A tryptophan on a β-strand is the most distinctive residue of this site, on a SWIM-type domain-containing protein from Natrialbaceae. The rest of the surface mixes aliphatic side chains with tyrosines, acidic residues and arginines.

The target sequence: MAAAESAHDPTAGIDEATLTRDRRGAEQPMGIWRIAERLWGVGSGSGSEYSEYVVDLRAGRCTCDDWMHRGKPGSGQIARCKHSARVLMALGRIRPPADADVDRALEAQRTRWSQ

The starting design, a 76-residue minibinder: SEEKLEELLFAFAQFLLKYAKPRRDKERRKALKIIYENRDDEEAIKKAFLEKLEEFKKKNGSNEEVEQLIEFVKSV

Structure prediction before any mutation:
Amino acid sequence: MAAAESAHDPTAGIDEATLTRDRRGAEQPMGIWRIAERLWGVGSGSGSEYSEYVVDLRAGRCTCDDWMHRGKPGSGQIARCKHSARVLMALGRIRPPADADVDRALEAQRTRWSQ
Amino acid sequence: SEEKLEELLFAFAQFLLKYAKPRRDKERRKALKIIYENRDDEEAIKKAFLEKLEEFKKKNGSNEEVEQLIEFVKSV
């Protein structure tokens, strides 16, 4: 893959691990709801594997294990987890990967929350 | 402030989901319901957070992380 681009381009320098999370955020079924201006709940999984998470858009963090182990300061392996990616896509702040098979709920969420 | 409330809400969510470790999805959702129902009331959230921290200390003993969280909640 091409080397990371300049840090001034918000889409530049997205590494493969972060792109994988963006793809999962676009494709996997997730529900979202607003807790506060920049704090969002995310429901992910099904049946006994269903879990809820909280995304903090101000600080760019999530309560999930992926973020805690791979994204938090000092780790830096990913710029965001799939839950944060989902919320950002729903708000229109980032676009789903061009080749993603976008979850139908995301399209409804984008209609409701972006603009 | 709104920023302070968001910091408090996130810290509470993190505590409920990570440190209290509810074992079932129903218990997990019930724990987060406190946040959802009181999200606009900073004092209610502080009170609920401190109560849960005290419950945790009684069941599991205190540790540095819990004491730091108590001081954080009081400082907000």
């Amino acid at each position: 893959m091409a080397a990371a681009e300049s840090a001034h381009d918000p889409t530049a320098g997205i590494d493969e691990a972060t792109l994988t999370r963006d793809r999962r955020g676009a494709e996997q079924p997730m529900g979202i709801w607003r807790i506060a201006e920049r704090l969002w709940g995310v429901g992910s999984g099904s049946g006994s594997e269903y879990s809820e998470y909280v995304v903090d858009l101000r600080a760019g963090r999530c309560t999930c294990d992926d973020w805690m182990h791979r994204g938090k300061p000092g780790s830096g392996q990913i710029a965001r987890c799939k839950h944060s990616a989902r919320v950002l896509m729903a708000l229109g702040r980032i676009r789903p990967p061009a080749d993603a098979d976008v979850d139908r709920a995301l399209e409804a969420q984008r209609t409701r929350w972006s603009q | 402030s709104e920023e302070k409330l968001e910091e408090l809400l996130f810290a509470f969510a993190q505590f409920l989901l990570k440190y209290a470790k509810p074992r079932r999805d129903k218990e997990r959702r019930k724990a987060l319901k406190i946040i959802y129902e009181n999200r606009d009331d900073e004092e209610a959230i502080k009170k609920a957070f401190l109560e849960k921290l005290e419950e945790f200390k009684k069941k599991n003993g205190s540790n540095e992380e819990v004491e730091q969280l108590i001081e954080f909640v009081k400082s907000v």

All structures and binding effects here are model predictions, and none has been measured experimentally. Substitutions and unlabelled residues belong to the binder.

At the start, helix 1 sets Phe10 against target Leu39, Val54, Asp56, Arg61, Cys62 and Thr63, flanked by Leu9 and Ala13. Helix 2 meets target Trp33, Ile35, Tyr50 and Glu52. Each variant is built on, and compared with, the best design so far, called the reference.

With p.Asp25Lys and p.Tyr36Arg, the first variant is expected to be a much stronger binder. Arg36 still lies against target Trp33, lets go of target Ile35, and replaces the tyrosine's hydrogen bond to target Glu52 with a salt bridge. Position 25 leaves target Tyr50 and only grazes the loop. Added positive charge plausibly suits this acidic stretch, though neither substitution is isolated. This becomes the reference.

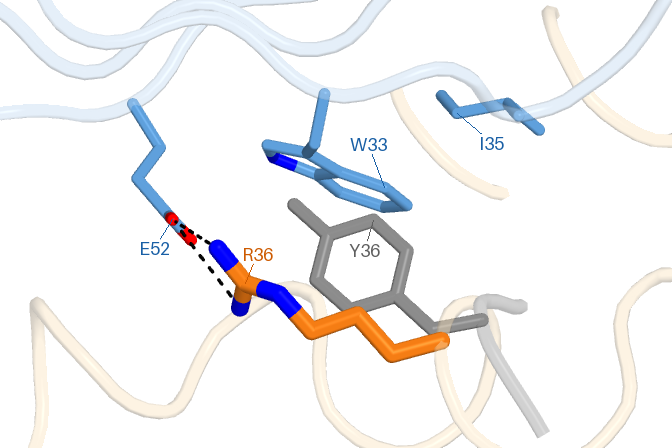
The p.Tyr36Arg substitution, old side chain gray and new orange, with target Trp33, Ile35 and Glu52 in blue. The close-ups each come from a single predicted structure, whose polar contacts are dashed; the text goes by what most predictions agree on, which may be fewer bonds.

Combining p.Glu3Asn, p.Phe10Tyr and p.Arg39Phe ranks lower. Tyr10 keeps all the phenylalanine's neighbours and adds a hydrogen bond to the backbone of target Cys62. However, Asn3 hardly reaches target Arg58, and Phe39 cannot supply arginine's hydrogen bond to the backbone of target Arg34. Those losses may outweigh the gain.

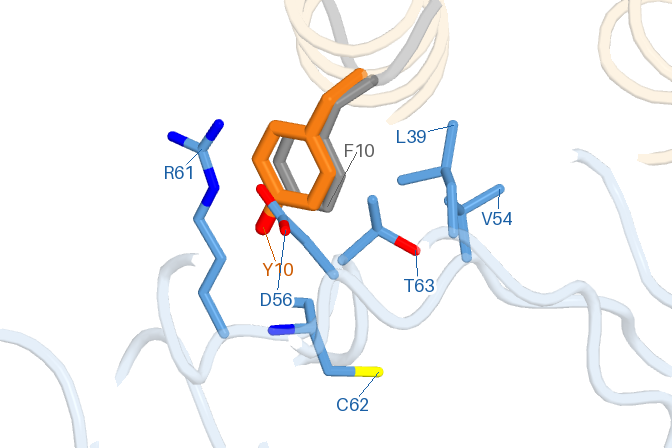
Here p.Phe10Tyr sits among target Leu39, Val54, Cys62 and Thr63.

The pair p.Arg24Lys and p.Leu32Met is predicted to be harmful. Loop position 24 makes no lasting contact either way. Met32 stays on target Glu52 but trades target Trp33 for Val54, while Leu17 leaves target Thr63. These modest rearrangements offer no clear explanation.

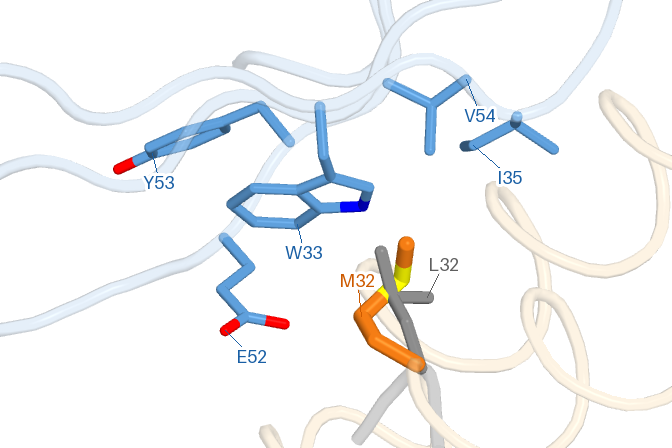
A view of p.Leu32Met with target Trp33, Glu52 and Val54.

A variant carrying p.Arg29Glu and p.Leu32Val is much less likely to bind, by the model. Position 29 loses target Tyr50, the shorter Val32 meets target Ile35 instead of Trp33 and Glu52, and the binder shifts. Both the reduced reach and a new carboxylate near an acidic surface could contribute.

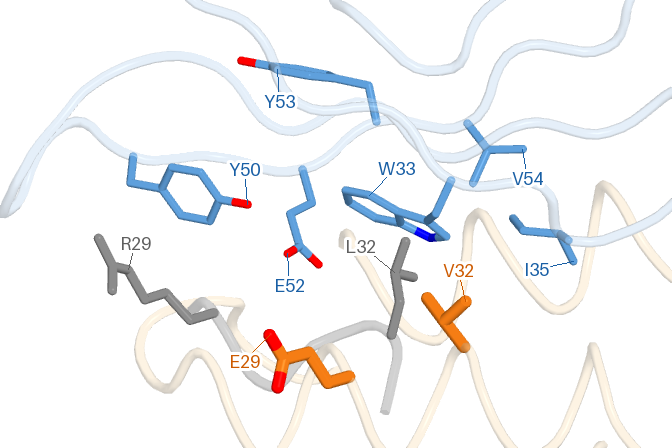
Both p.Leu32Val and p.Arg29Glu, with target Trp33, Ile35, Tyr50 and Glu52.

Together, p.Glu3Arg, p.Ala31Pro and p.Arg39Met are predicted to be harmless, leaving the reference in place. Arg3 stays against target Arg58 despite their like charges. Pro31 settles onto target Glu52, and Met39 exchanges a hydrogen bond for contact with target Trp33. The extra packing may offset the loss of Arg36's salt bridge.

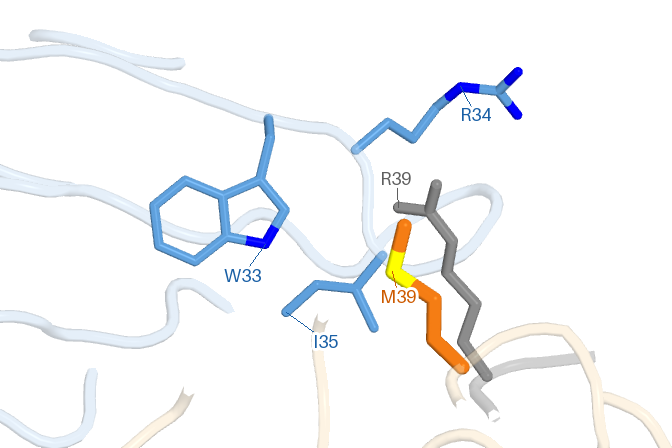
The p.Arg39Met substitution beside target Trp33, Arg34 and Ile35.

Introducing p.Leu9Lys and p.Ala13Met ranks far lower. Leu9 and Ala13 normally touch target Leu39 and Val54 respectively, but this variant cannot be placed reliably. Charge on a hydrophobic patch and crowding at position 13 are both reasonable suspects.

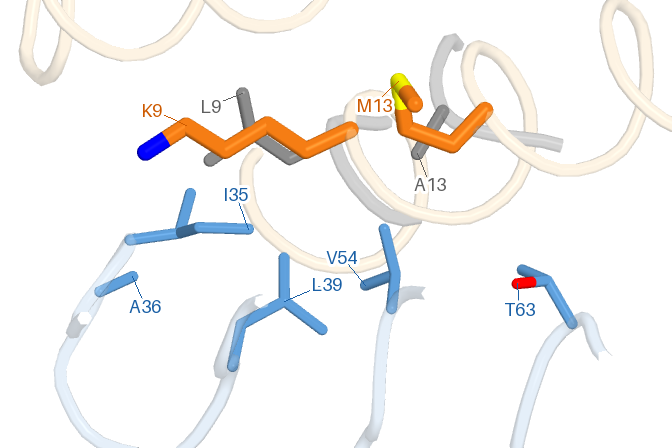
Both p.Leu9Lys and p.Ala13Met, with target Leu39 and Val54.

With p.Glu3Trp and p.Ala13Thr, the design is expected to be a much weaker binder. Trp3 only brushes target Arg58. Thr13 still meets target Val54, but the binder moves, and Glu6 loses its hydrogen bond to the backbone of target Arg38. A β-branched side chain may fit poorly in alanine's place.

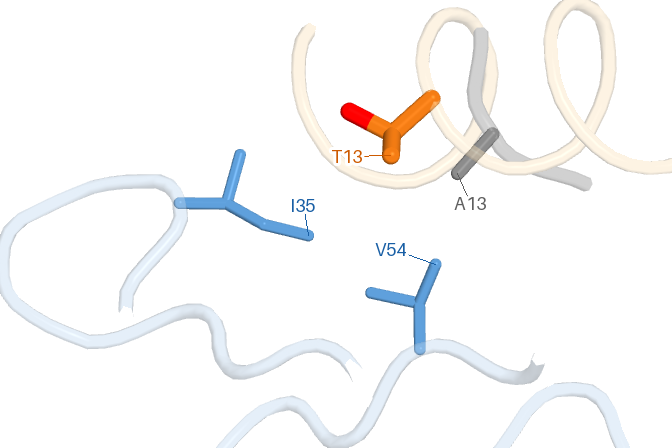
A view of p.Ala13Thr with target Ile35 and Val54.

The set p.Glu6Tyr, p.Arg29Phe and p.Arg36Met ranks about level and is not kept. Tyr6 spreads across target Ala36, Arg38, Leu39 and Arg58, while Phe29 and Met36 both contact target Trp33. Salt bridges from positions 6 and 36 disappear, perhaps balanced by this packing and a new bridge from Arg28 to target Glu52.

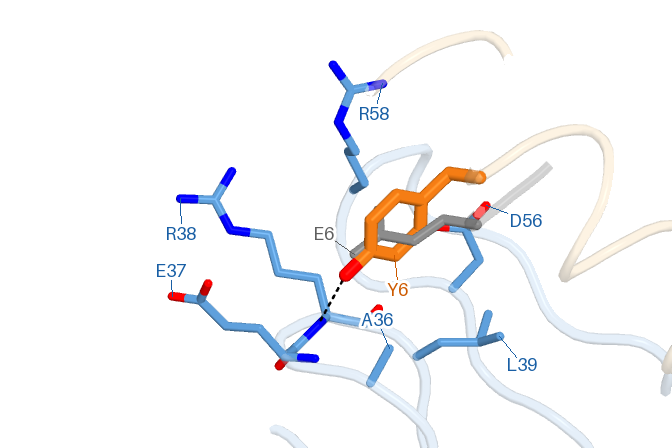
Here p.Glu6Tyr appears with target Ala36, Glu37, Arg38, Leu39 and Arg58.

Pairing p.Phe10Leu with p.Arg39Glu is predicted to be very harmful. The smaller Leu10 loses target Leu39, Asp56 and Cys62, and the binder repositions. Glu39 finds backbone hydrogen bonds but sits near the like-charged target Glu37. Thinner packing or repulsion could be responsible.

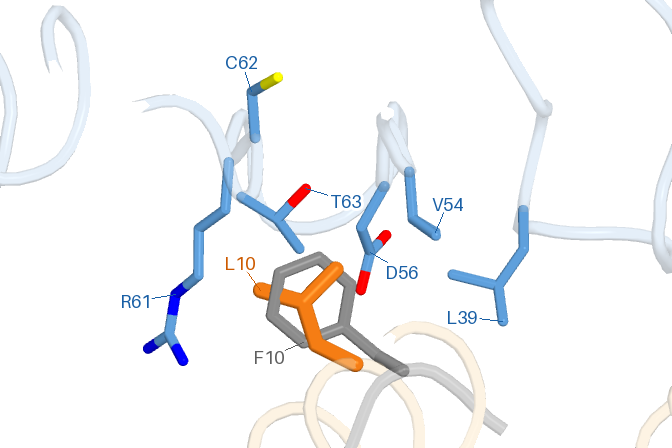
The p.Phe10Leu substitution among target Leu39, Val54, Arg61 and Thr63.

Pairing p.Phe10Ser with p.Arg28Asp leaves the ranking about unchanged, and the reference stands. Ser10 gives up the ring's broad contacts, and Asp28 has no stable partner. The binder adopts another placement, with Glu6 bridging to target Arg34 and Leu9 and Ala13 on target Ile35. That may compensate, so the ring's value seems to depend on the placement.

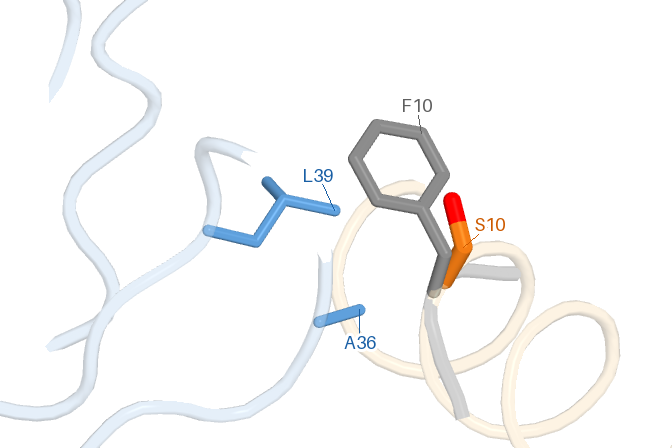
The p.Phe10Ser substitution near target Ala36 and Leu39, with the old binder overlaid on the new pose.

After p.Phe10Ile, p.Lys25Thr and p.Arg36Met, the design is far less likely to bind, by the model. No dependable complex emerges, so new contacts cannot be read. The variant removes the central ring and both previously added positive charges, and their effects cannot be separated.

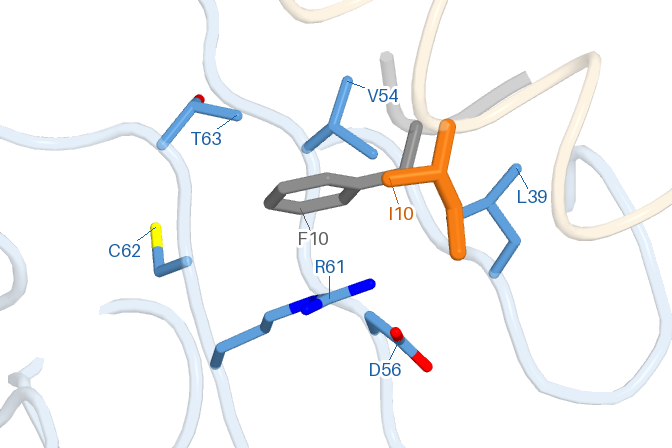
A view of p.Phe10Ile with target Leu39, Val54, Asp56 and Arg61.

The variant with p.Lys18His, p.Arg24Lys and p.Leu32Met ranks far higher and becomes the reference. Where Lys18 has no persistent contact, His18 hydrogen-bonds to target Asp65 and the backbone of target Thr63, and rests against target Met68. Met32 retains target Trp33 and Glu52. The other two substitutions rank lower without His18, so histidine makes the difference in this background, probably because its compact ring combines hydrogen bonding with packing.

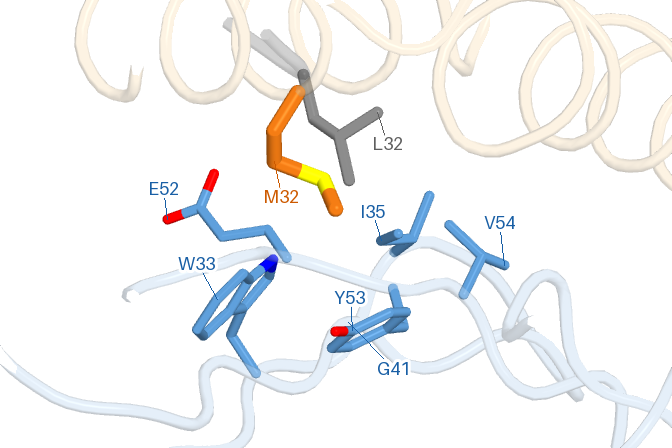
Here p.Leu32Met appears with target Trp33, Ile35 and Glu52.

Adding p.Phe10Arg, p.Gln14Tyr and p.Lys21Tyr is predicted to be strongly harmful. Arg10 forms a salt bridge with target Asp56 but approaches target Arg58 and sheds most of the ring's packing. Tyr14 leaves target Met68 for Asp56 and Thr63, while Tyr21 finds no partner. The new polar contacts apparently cannot replace the lost fit.

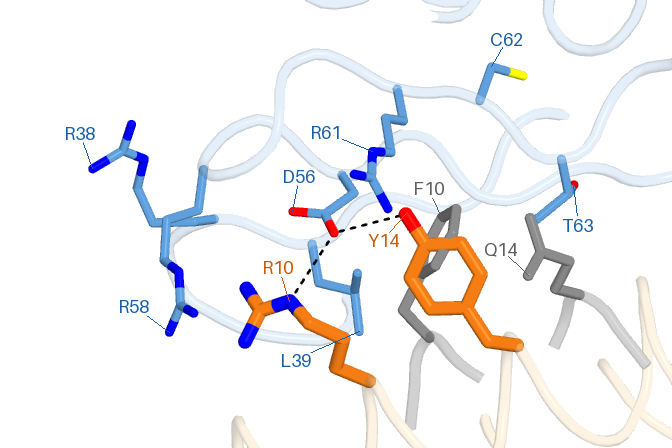
Both p.Phe10Arg and p.Gln14Tyr, with target Leu39, Asp56, Arg58 and Thr63.

With p.His18Lys, p.Met32Leu and p.Arg36Ser, a much weaker binder is expected. Lys18 bonds to target Thr63 and Asp65 but lacks histidine's packing. Leu32 and Ser36 both lose target Trp33 and lie toward target Ile35. This fits a preference for histidine, although uncovering the tryptophan may matter too.

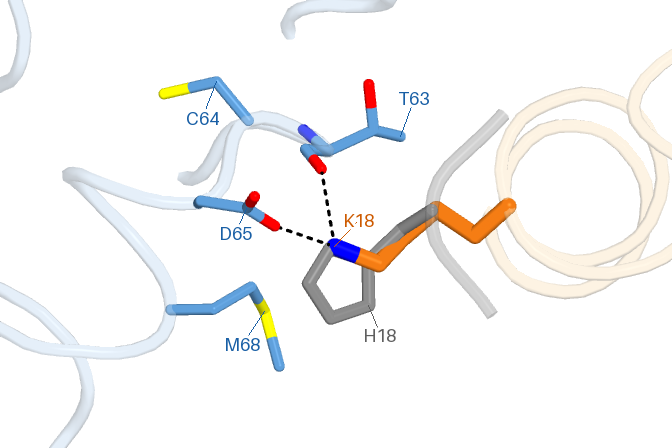
The p.His18Lys substitution beside target Thr63, Asp65 and Met68.

The substitutions p.Leu5His and p.Arg39Lys are predicted to be harmless but are not carried forward. Position 5 stays off the interface. Lys39 keeps target Ile35 without the hydrogen bond to the backbone of target Arg34, suggesting that bond is dispensable.

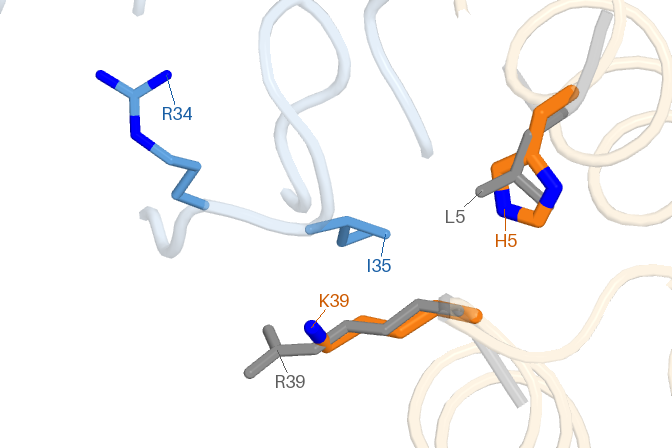
Both p.Arg39Lys and p.Leu5His, with target Arg34 and Ile35.

Next, p.Gln14Asn with p.Lys21Pro ranks far lower. The shorter Asn14 scarcely reaches target Met68, and Pro21 loses lysine's glancing contacts. Proline may also reshape the binder's loop, since Lys25 and Arg28 both lose interactions with target Tyr50.

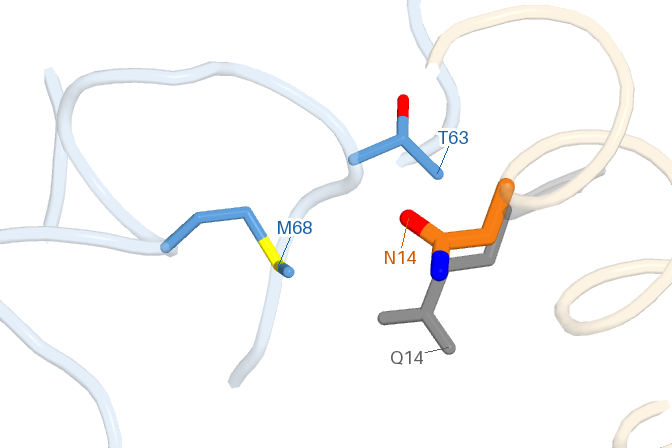
A view of p.Gln14Asn with target Thr63 and Met68.

A variant combining p.Glu6Tyr, p.Ala13Asn and p.His18Tyr is less likely to bind, by the model. Tyr6 forfeits the salt bridge to target Arg58, and Tyr18 loses target Met68. Asn13 gains hydrogen bonds, yet Phe10 comes off target Leu39 and Val54. The new contacts may come at the expense of better ones.

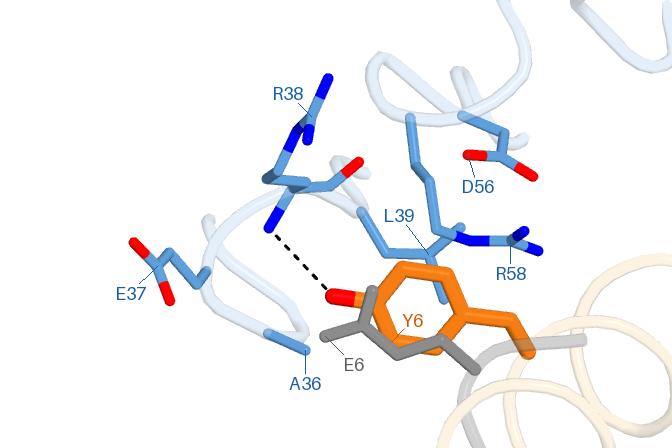
The p.Glu6Tyr substitution near target Ala36, Arg38, Leu39 and Arg58.

Making p.Gln14Phe and p.Arg29Pro is predicted to be very harmful. Phe14 keeps target Met68, but His18 loses its hold on target Asp65. Pro29 still touches target Tyr50 and Glu52 without arginine's salt bridge, and may distort helix 2.

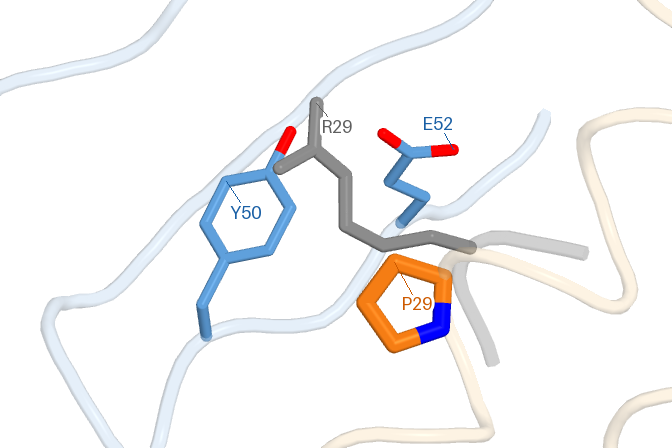
Here p.Arg29Pro appears with target Tyr50 and Glu52.

The best design overall carries p.Lys18His, p.Arg24Lys, p.Asp25Lys, p.Leu32Met and p.Tyr36Arg. It has a confidently modelled interface and is expected to be a much stronger binder than the start.

Its sequence: SEEKLEELLFAFAQFLLHYAKPRKKKERRKAMKIIRENRDDEEAIKKAFLEKLEEFKKKNGSNEEVEQLIEFVKSV

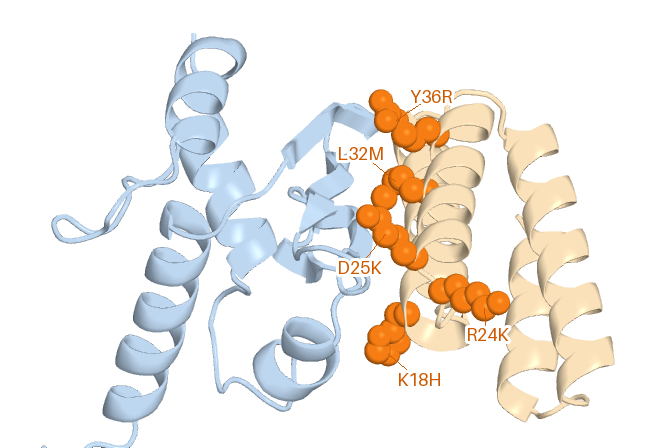
The final complex, with the target pale blue, the binder pale orange and side chains that differ from the start as orange spheres.

On helix 1, the predictions favor hydrophobic Leu9, aromatic Phe10 and small Ala13 over target Leu39 and Val54. Further along, they favor Gln14 on target Met68 and His18 at target Thr63, Asp65 and Met68, with histidine the best-supported single choice. On helix 2, they favor basic side chains at 25, 28 and 29 along the target's Gly47–Glu52 stretch, and long ones at 32 and 36 covering target Trp33.

Because substitutions come in groups, the cautions are less certain. The predictions lean against charge at 9, extra bulk at 13, shorter side chains at 32 and 36, and proline at 21 or 29. They also favor leaving Phe10 alone, since its only tolerated replacement comes with a different placement and no gain.